# Notebook: an antibody Fv against an OmpR/PhoB-type domain

## The starting design

The target is an OmpR/PhoB-type domain-containing protein from Bacteria; domains of this family typically bind DNA. The binder is an antibody Fv, made of a heavy chain variable domain (VH) and a light chain variable domain (VL). Structures and outcomes here are all computed: each verdict rests on a predicted interface, not on a measured affinity. Residues are numbered sequentially along each chain shown.

Target sequence: MGKIFVLSVTDHEEYILSRIMEIIATEPGFDHTVSSHPCNILVFPGLELRLKERTVHRNGELISMTHREFATLAYLANHPSWVFSAGQIYEEVWGGDGENCGTAVASVIGQIRRKLTPDMPKAGYIRTVLGSGYKFEVPQGMAE

Starting design: VH: QVQLQQSGTELKKPGASVKISCKATGYTFTDAFMEWIKQRPGHGLEWIGEIDPFDGKTNYNENFKGKATFTANTSSNTVYMQLSSLTSEDSAVYYCARSLWDLPPDYWGQGTLVTVSA VL: DIVMTQSQKFMSTSVGDRVSVTCKASQNVYDFLAWYQEKPGQSPKTLIYSANKRFSGVPDRFTGSASGTDFTLTITNVQSEDLAEYFCQQNYGLPLTFGGGTKLEIK

A model of the two together, with the target as the first chain:
Amino acid sequence: MGKIFVLSVTDHEEYILSRIMEIIATEPGFDHTVSSHPCNILVFPGLELRLKERTVHRNGELISMTHREFATLAYLANHPSWVFSAGQIYEEVWGGDGENCGTAVASVIGQIRRKLTPDMPKAGYIRTVLGSGYKFEVPQGMAE
Amino acid sequence: QVQLQQSGTELKKPGASVKISCKATGYTFTDAFMEWIKQRPGHGLEWIGEIDPFDGKTNYNENFKGKATFTANTSSNTVYMQLSSLTSEDSAVYYCARSLWDLPPDYWGQGTLVTVSA
Amino acid sequence: DIVMTQSQKFMSTSVGDRVSVTCKASQNVYDFLAWYQEKPGQSPKTLIYSANKRFSGVPDRFTGSASGTDFTLTITNVQSEDLAEYFCQQNYGLPLTFGGGTKLEIK
């Protein structure tokens, strides 16, 4: 009968996780798997997401985001260039399926765009893929 | 189905003003920009600006600042453009068109002819 | 402002032909380019967005392509209902700007 152990550490305490993983790695006959996890900080030209703090910085300035706005932006930004349907975004952020999910998602996307690129609404970080959904993409021309 | 219905033809004298309406149906009014485009005979299409109906924020082409003013009424799903101090250069067909944020204008109104003559 | 130039103002063709309408941007607009069709007595309709993607309901005979700042709308197997004016438009930067238009006549 196996046992489950769950450990949650703060950023200051990550050295503890490293020490535990060293012990596990040196144990003969112990099978272990390390799954990749989202980074603590996502950095793009002009944009920084701090996932544990749930904060967004645009050109160094903190941008106020609602819970759903941040969760949506982080979901897309963890998978740059991947296209997610409104339904996929809704399920991830709202926690279930729902009728009219396209309207709710479109509204949140609009607010993210207004907050991140208020003077560049046509060249923001979230790109619409008509008929398919939305993707995170660094605005063309900004990365140079 | 998305439909944009504009107000009818206007005949005006120089120095007057005009207010054109654009009523939107078939989509959530606050989930898209509304663009305004001017078309003069022989001069092609010129972007006047856009309004976000959600919060009323506007972006104007510099050439139309002081000429055009946009407003939105979310209770009636209607955007308005007012043109002030009309001259013969303002004689044109004016279109409203919806755009889904970073996408170009996709659905266009039928156009409103404004004629300015003494 | 980004200038969009359509150097040919008029083109004449016959049913079944292949024609190309060209548009040049004064600076890089990447794929933020659309093509519109305006038939006589009708408001403009979207044909192509993102330089090469067909809008819903647009026949396969309409194709968009790009090379740097040079953009092309190609119409194959031209039909009589393709009598229209064709405009390019960039949506990379504000103000949004349109090409001067190309009128296509069908003989």
């Amino acid at each position: 009968m196996g046992k489950i152990f769950v450990l949650s550490v703060t950023d200051h305490e990550e050295y503890i996780l490293s020490r535990i993983m060293e012990i596990i790695a040196t144990e003969p006959g112990f099978d272990h798997t390390v799954s990749s996890h989202p980074c603590n900080i996502l950095v793009f030209p002009g944009l920084e997401l701090r996932l544990k703090e749930r904060t967004v910085h645009r050109n160094g300035e903190l941008i106020s985001m609602t819970h759903r706005e941040f969760a949506t932006l982080a979901y897309l930004a963890n998978h740059p260039s991947w296209v997610f349907s409104a339904g996929q975004i809704y399920e991830e952020v709202w926690g279930g399926d729902g009728e009219n999910c396209g309207t709710a998602v479109a509204s949140v996307i609009g607010q993210i765009r207004r907050k991140l690129t208020p003077d560049m609404p046509k060249a923001g970080y979230i790109r619409t893929v008509l008929g398919s959904g939305y993707k995170f993409e660094v605005p063309q021309g900004m990365a140079e | 189905q998305v439909q944009l219905q504009q107000s009818g033809t206007e005949l005006k004298k120089p120095g007057a003003s005009v207010k054109i309406s654009c009523k939107a149906t078939g989509y959530t009014f606050t989930d898209a920009f509304m663009e305004w485009i001017k078309q003069r005979p022989g001069h092609g299409l010129e972007w006047i600006g856009e309004i976000d109906p959600f919060d009323g924020k506007t972006n104007y082409n510099e050439n139309f600042k002081g000429k055009a003013t946009f407003t939105a009424n979310t209770s009636s799903n209607t955007v308005y453009m007012q043109l002030s101090s009309l001259t013969s250069e303002d004689s044109a067909v004016y279109y409203c068109a919806r755009s889904l944020w970073d996408l170009p204008p996709d659905y266009w109104g039928q156009g409103t002819l404004v004629t300015v003559s003494a | 402002d980004i200038v969009m130039t359509q150097s040919q103002k008029f083109m004449s063709t016959s049913v079944g032909d292949r024609v190309s309408v060209t548009c040049k941007a004064s600076q890089n607009v990447y794929d933020f380019l659309a093509w519109y069709q305006e038939k006589p007595g009708q408001s403009p309709k979207t044909l192509i967005y993102s330089a090469n993607k067909r809008f819903s309901g647009v026949p396969d005979r309409f194709t968009g392509s790009a090379s740097g700042t040079d953009f092309t709308l190609t119409i194959t197997n031209v039909q009589s209902e393709d009598l229209a004016e064709y405009f390019c438009q960039q949506n990379y930067g504000l103000p949004l700007t349109f090409g001067g238009g190309t009128k296509l006549e069908i003989k």

The site on the target combines a helix, strand residues and nearby loops, and it is rich in positive charge: Arg113, Arg114, Lys122 and Arg127 all face the binder. VH meets them with acids. In CDR-H1 and CDR-H2, Glu35 and Glu50 form salt bridges with target Lys122, and Asp52 forms one with target Arg114. In CDR-H3, Asp102 pairs with target Arg113 and also hydrogen-bonds to target Thr128.

Greasier side chains fill in around these charges. VH Phe33 lies against target Pro121, VH Phe54 against Gln111 and Arg114, VH Trp101 against Gly110 and the two arginines, and VH Leu103 against Thr128 and Leu130. On the VL side, Tyr30 touches target Gln140 and Gly141, Asp31 pairs with Arg127, Phe32 covers Arg127, and Tyr49 and Phe55 both meet Leu130. This design is the first baseline.

## Round 1: VL D31E/N91H

The edits are D31E in CDR-L1 and N91H in CDR-L3, both in VL. Together they are predicted to be harmless, leaving binding about where it was, so the baseline stays. In the baseline, VL Asp31 forms a salt bridge with target Arg127. Glu31 loses that pairing and ends up near target Glu137, which carries the same negative charge. VL residue 91 sits at the fringe of target Lys122 both as Asn and as His. The lost salt bridge might be expected to cost something, and the contacts do not show what makes up for it.

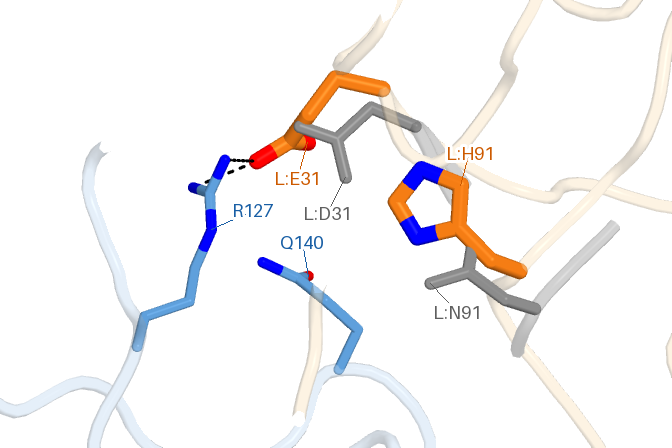
VL D31E/N91H, with the old side chains in gray, the new ones in orange and target residues Arg127 and Gln140 in blue. In every panel, a dashed line is a polar contact in that particular model; the text goes by what most predictions agree on, which may be fewer bonds.

## Round 2: VH T28N with VL K53L

This round joins T28N in CDR-H1 of VH to K53L in CDR-L2 of VL. The pair is predicted to boost binding and becomes the new baseline. VH residue 28 grazes target Thr103 before and after the edit, and VL residue 53 has no lasting contact with the target as either Lys or Leu. The contacts therefore do not explain the gain, and nothing here says which edit brings it.

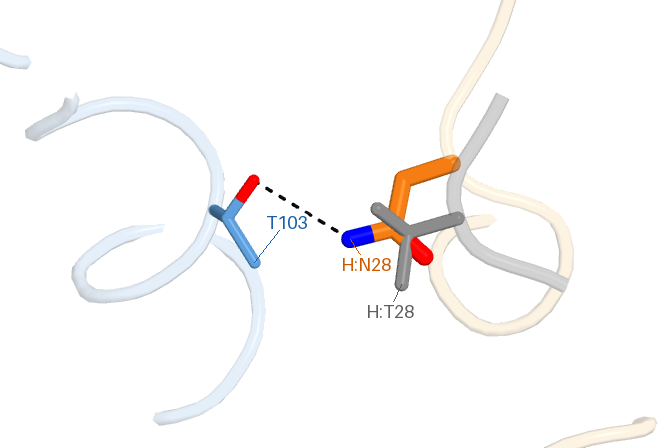
VH T28N beside target residue Thr103.

## Round 3: VH L103W with VL D31W

Two tryptophans go in: L103W in CDR-H3 of VH and D31W in CDR-L1 of VL. The combination is predicted to be severely harmful, and the baseline is kept. Before the edits, VH Leu103 rests on target Thr128 and Leu130, while VL Asp31 pairs with target Arg127. Afterwards the model cannot place the complex reliably, so the new contacts cannot be read. Trp is far bulkier than either residue it replaces, and crowding is a plausible cause, though the round does not show at which position.

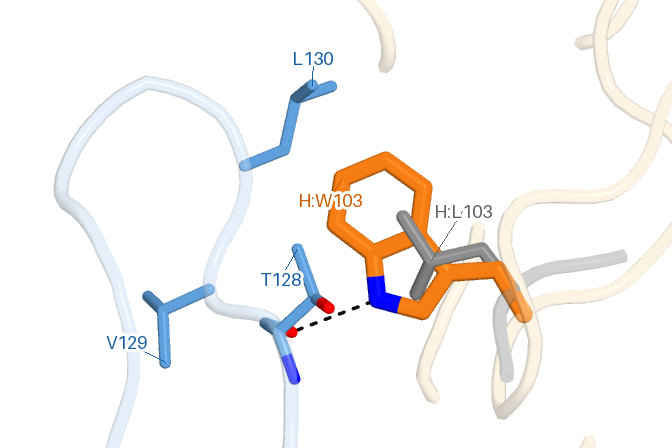
VH L103W near target residues Thr128, Val129 and Leu130.

## Round 4: VH D102F

A single edit, D102F, changes the middle of CDR-H3. It is predicted to diminish binding drastically, and the baseline does not move. VH Asp102 is the busiest acid in the interface: it forms a salt bridge with target Arg113, touches Lys122, Arg127 and Thr128, and hydrogen-bonds to both the side chain and the backbone of Thr128. With Phe there, the prediction no longer settles on a dependable arrangement. The likely reason is charge, since Phe offers nothing negative to a strongly positive patch.

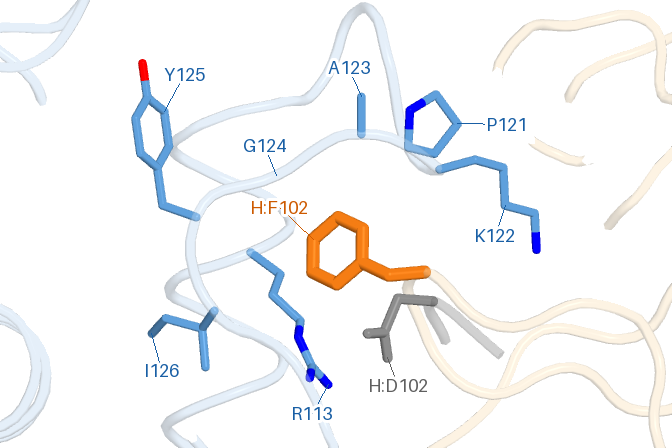
VH D102F with target residues Arg113, Pro121, Lys122, Ala123, Gly124, Tyr125 and Ile126.

## Round 5: VH F54G

F54G replaces the aromatic residue of CDR-H2 with the smallest residue available. The edit is predicted to be very harmful, so the baseline carries on unchanged. VH Phe54 normally covers target Gln111 and Arg114. Gly has no side chain to do so, and the modelled complex loses its trustworthy placement. The missing bulk is probably what hurts.

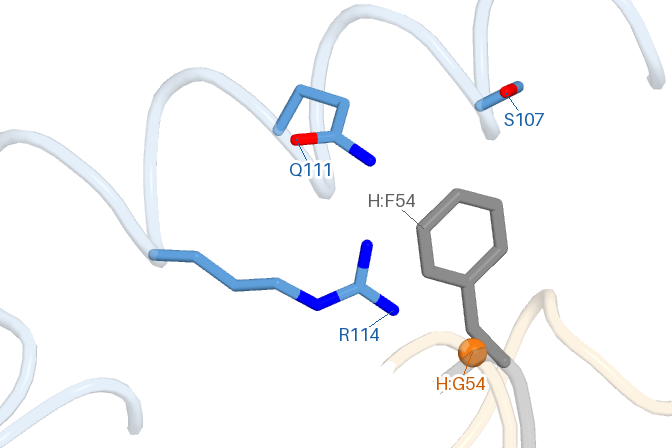
VH F54G beside target residues Ser107, Gln111 and Arg114.

## Round 6: VH E50D with VL N91D

Here E50D in CDR-H2 of VH is paired with N91D in CDR-L3 of VL. Binding is predicted to fall sharply, and the baseline stays in place. VH Glu50 forms a salt bridge with target Lys122; Asp50 has no stable contact with the target. VL residue 91 remains at the edge of Lys122, now as an acid. Nearby, VH Asp52 gains some extra contact with target Arg114. Asp carries the same charge as Glu but is shorter, so it may simply fail to reach Lys122. The part played by N91D remains unknown.

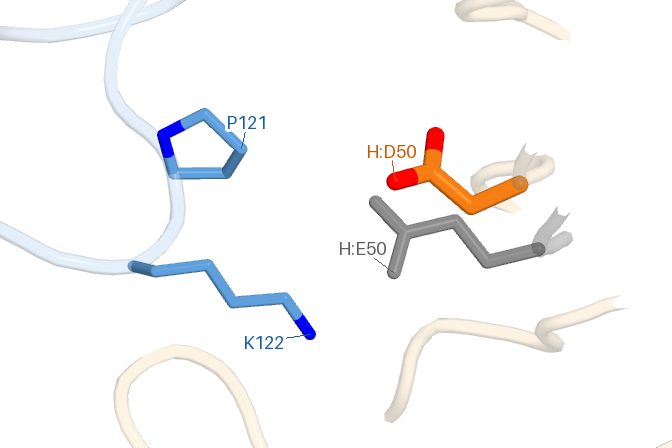
VH E50D near target residues Pro121 and Lys122.

## Round 7: VH D55N with VL N52D/F55Y

Three edits arrive together: D55N in CDR-H2 of VH, and N52D and F55Y in CDR-L2 of VL. As a set they are predicted to be helpful, and the design carrying all three is the new baseline. VH residue 55 skims target Arg114 before and after. VL residue 52 stays clear of the target either way, and VL residue 55 rests on target Leu130 as Phe and as Tyr. The listed contacts are the same on both sides of the change, so they neither explain the gain nor assign it to one edit.

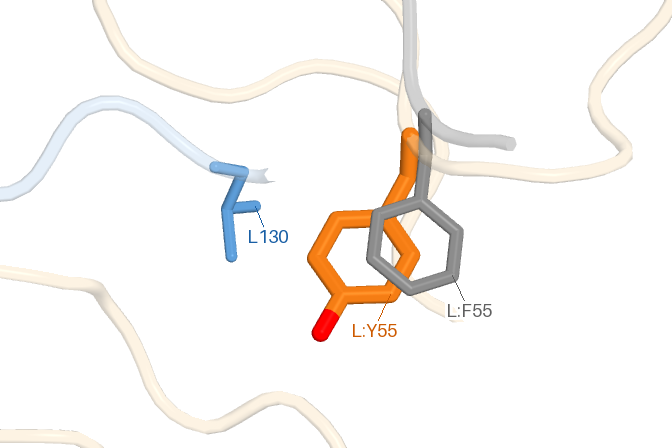
VL F55Y beside target residue Leu130.

## Round 8: VH D52L

D52L turns an acid of CDR-H2 into a greasy residue. It is predicted to be strongly harmful, and the baseline holds. VH Asp52 forms a salt bridge with target Arg114, a partner that Leu cannot satisfy in the same way. The model finds no reliable placement for the variant. Losing the negative charge opposite Arg114 is the likeliest explanation.

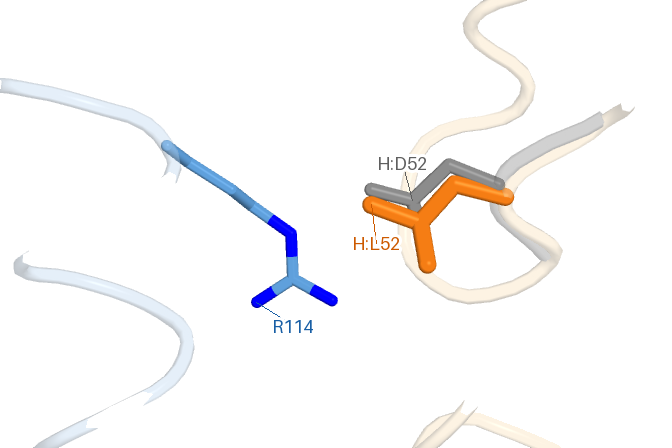
VH D52L at target residue Arg114, with the variant laid onto the earlier design's pose.

## Round 9: VL D31N

D31N removes the charge from VL residue 31 in CDR-L1 while keeping its size close to the original. The edit is predicted to be harmless, with binding about the same, and the baseline is not replaced. The salt bridge from VL Asp31 to target Arg127 disappears, and Asn31 only brushes target Gln140. VL Phe32 and Tyr92 also lose contact with target Ala123, and VL Leu94 leaves Pro121. In return, VH Lys57 forms a salt bridge with target Asp119, and VH Trp101 moves onto Pro121. The new contacts may offset the lost ones.

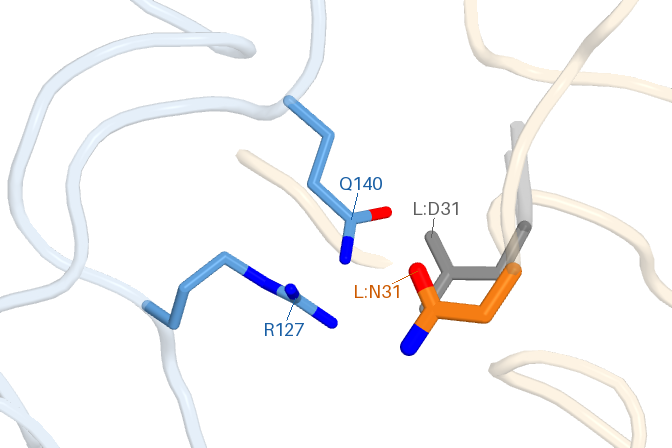
VL D31N near target residues Arg127 and Gln140.

## Round 10: VL Y30V

Y30V trims an aromatic residue in CDR-L1. On its own, this edit is predicted to diminish binding, and the baseline is retained. In the current baseline, VL Tyr30 lies against target Gln140, Gly141 and Glu144 and hydrogen-bonds to Glu144. Val30 keeps only the contact with Gln140. VL Tyr49 picks up a hydrogen bond to the backbone of target Leu130, which does not appear to be enough compensation. Val is smaller and has no hydroxyl, which fits the loss.

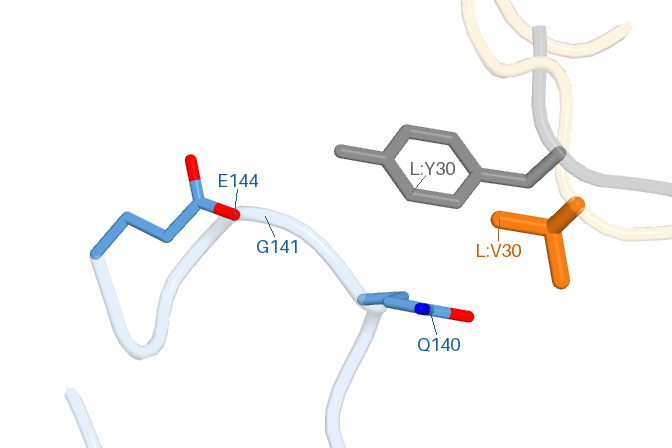
VL Y30V with target residues Gln140, Gly141 and Glu144.

## Round 11: VH D31S/L103T with VL F32V

This round combines D31S in CDR-H1 and L103T in CDR-H3, both in VH, with F32V in CDR-L1 of VL. The trio is predicted to be badly harmful, leaving the baseline as it was. VH Ser31 rests on target Ala106, where Asp31 only grazes Ala106 and Ser107. VH Thr103 still reaches Thr128 and Leu130, as Leu103 does. The larger change is at VL residue 32: Phe covers target Ala123 and Arg127, while Val merely skirts Gln140. VL Tyr92 also loses Ala123 and its hydrogen bond to the backbone of Gln140, although VL Asp31 gains a hydrogen bond to Gln140. The smaller Val may leave part of the surface uncovered, but the three edits cannot be separated.

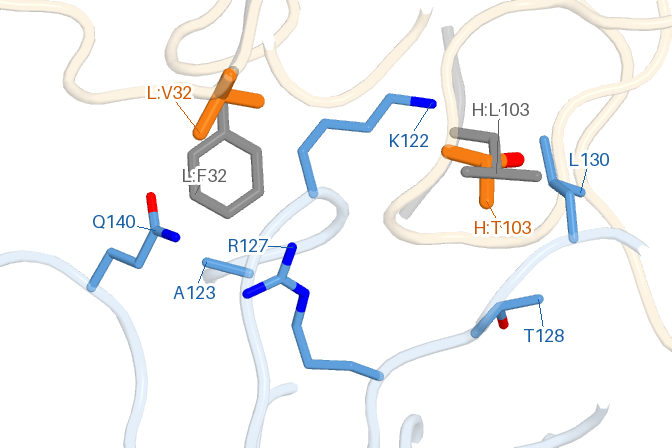
VH L103T and VL F32V with target residues Lys122, Ala123, Arg127, Thr128, Leu130 and Gln140.

## Round 12: VH P105G with VL L96W

P105G in CDR-H3 of VH is tried with L96W in CDR-L3 of VL. The pair is predicted to be highly detrimental, and the baseline goes forward untouched. VH residue 105 has no steady contact with the target in either form, and VL residue 96 touches target Lys122 as Leu and as Trp. The losses lie elsewhere: VH Trp101 gives up the hydrogen bond from its backbone to Lys122, and VL Phe32 and Tyr92 both come away from Ala123. The bulk of Trp96 may disturb its neighbors, but P105G could equally contribute.

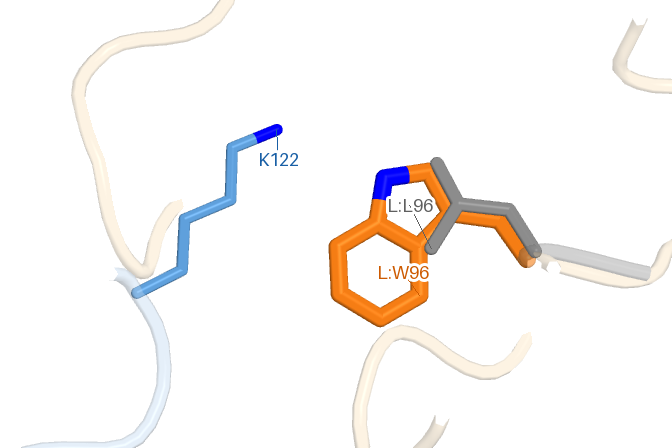
VL L96W beside target residue Lys122.

## Round 13: VH F54E with VL Y30F

F54E in CDR-H2 of VH is combined with Y30F in CDR-L1 of VL. The two edits together are predicted to diminish binding, so the baseline remains. VH Glu54 keeps contact with target Arg114 but loses Gln111. VL Phe30 stays on Gln140 and Gly141 but loses Glu144, including the hydrogen bond. VL Phe32 also leaves Ala123, and VL Leu94 leaves Pro121. Phe lacks the hydroxyl of Tyr, which accounts for the missing hydrogen bond, but the share of each edit in the outcome stays open.

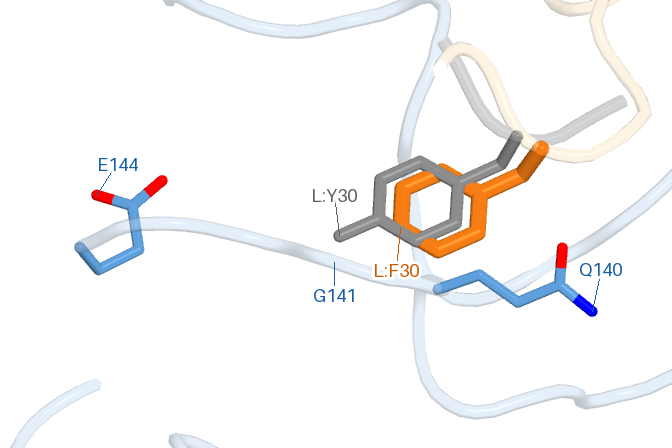
VL Y30F with target residues Gln140, Gly141 and Glu144.

## Round 14: VH D31L

D31L swaps an acid in CDR-H1 for a greasy residue. This single edit is predicted to boost binding, and it is carried into the new baseline. VH Asp31 only skims target Ala106 and Ser107, whereas Leu31 settles against Thr103, Ala106 and Ser107. VH Trp101 gains a side-chain hydrogen bond to the backbone of target Pro121, while the backbone of VH Thr30 loses its hydrogen bond to Arg114. Leu probably suits this spot because it offers more nonpolar surface to a stretch of helix with no charge at those three positions.

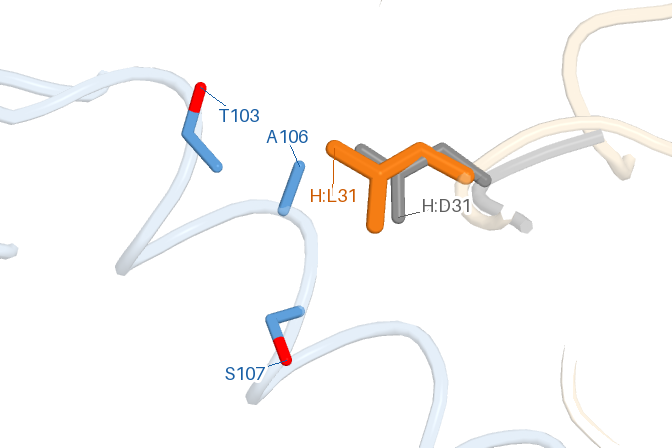
VH D31L beside target residues Thr103, Ala106 and Ser107.

## Round 15: VH L31F with VL Y30T/F32L

L31F in CDR-H1 of VH comes with Y30T and F32L in CDR-L1 of VL. Together they are predicted to be profoundly harmful, and the baseline is unchanged. VH Phe31 touches the same three target residues as Leu31. In VL, Thr30 keeps Gln140 but loses Gly141 and the hydrogen bond to its backbone, and Leu32 has only marginal contact with Lys122, Ala123 and Arg127, where Phe32 lies firmly on Ala123, Arg127 and Gln140. VH Trp101 loses its hydrogen bond to the backbone of Pro121, and VL Tyr92 loses Ala123. The loss of two aromatic rings from CDR-L1 is a reasonable suspect, though L31F is not cleared.

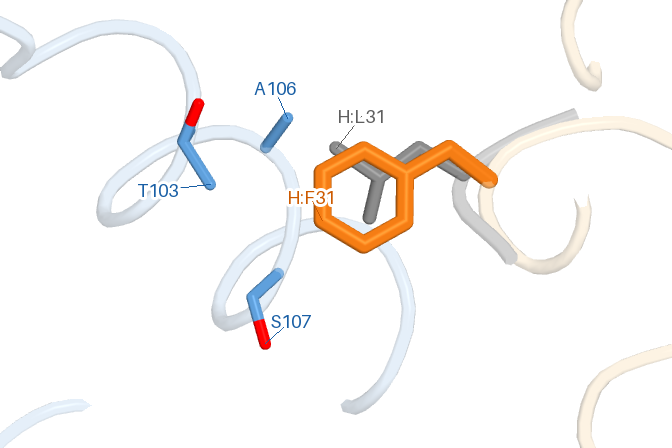
VH L31F beside target residues Thr103, Ala106 and Ser107.

## Round 16: VL P95K/L96S

P95K and L96S sit side by side in CDR-L3 of VL. The pair is predicted to be harmful, and the baseline stands. VL residue 95 has no steady target contact as Pro or as Lys. VL Leu96 lightly touches target Lys122, and Ser96 does not. VH Trp101 loses its backbone hydrogen bond to Lys122 but gains contact with Pro121, while VL Leu94 shifts from Pro121 to Met120 and VL Tyr92 leaves Ala123. Ser is smaller than Leu, which may explain the contact lost at residue 96; the effect of Lys95 is unresolved.

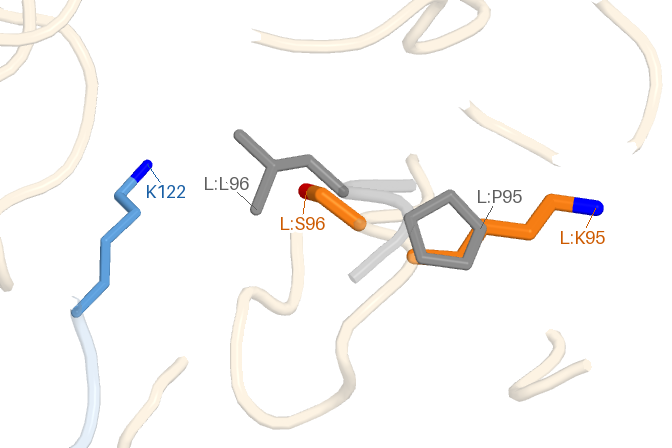
VL L96S/P95K near target residue Lys122.

## The final design

The best design is the baseline set in round 14. It carries T28N, D55N and D31L in VH, and K53L, N52D and F55Y in VL. It is predicted to bind far better than the starting design, with a confidently modelled interface.

Final design: VH: QVQLQQSGTELKKPGASVKISCKATGYNFTLAFMEWIKQRPGHGLEWIGEIDPFNGKTNYNENFKGKATFTANTSSNTVYMQLSSLTSEDSAVYYCARSLWDLPPDYWGQGTLVTVSA VL: DIVMTQSQKFMSTSVGDRVSVTCKASQNVYDFLAWYQEKPGQSPKTLIYSADLRYSGVPDRFTGSASGTDFTLTITNVQSEDLAEYFCQQNYGLPLTFGGGTKLEIK

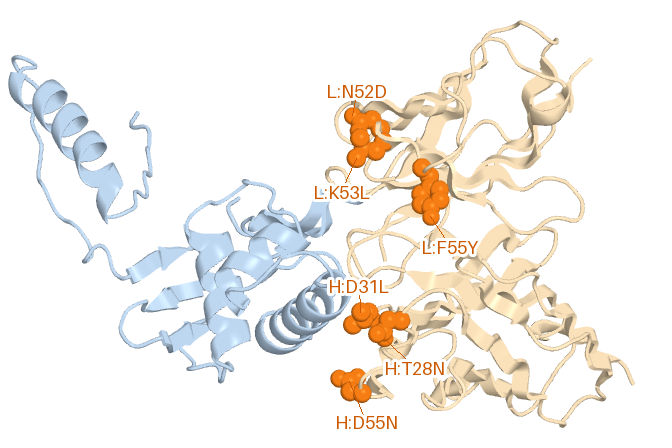
The whole final complex, with the target in pale blue, the binder in pale orange and the side chains that differ from the start as orange spheres.

## What this target wants from a binder

The predictions favor acids in VH facing the target's positive patch. Asp102 opposite Arg113 and Asp52 opposite Arg114 each fail badly when replaced alone by a greasy residue. Glu50 opposite Lys122 seems to need its length as well as its charge, though the shorter Asp was tried only alongside another edit. Not every salt bridge matters equally: at VL residue 31, Asn alone is harmless, as is Glu in a pair, while Trp appears only in a failing pair.

Around the acids, the predictions favor well-filled nonpolar and aromatic contacts. VH residue 54 wants a large aromatic: Gly alone is very harmful, and Glu does poorly in a pair. VH residue 31 favors Leu over Asp, with Ser and Phe seen only in losing groups. VL residue 30 favors Tyr, since Val alone is worse and neither Phe nor Thr appears in a successful group. Phe at VL residue 32, Leu at VH residue 103 and Leu at VL residue 96 look worth keeping, but every replacement there was tested in company, so that advice is tentative.

Positions with little or no target contact, such as VH residues 28 and 55 and VL residues 52 and 53, accept change in the helpful groups, as does Tyr at VL residue 55, but no single edit among them can be credited. The things to avoid are stripping acids from the VH center, shrinking the aromatic residues that cover the surface, and assuming that a residue without contacts is free to change.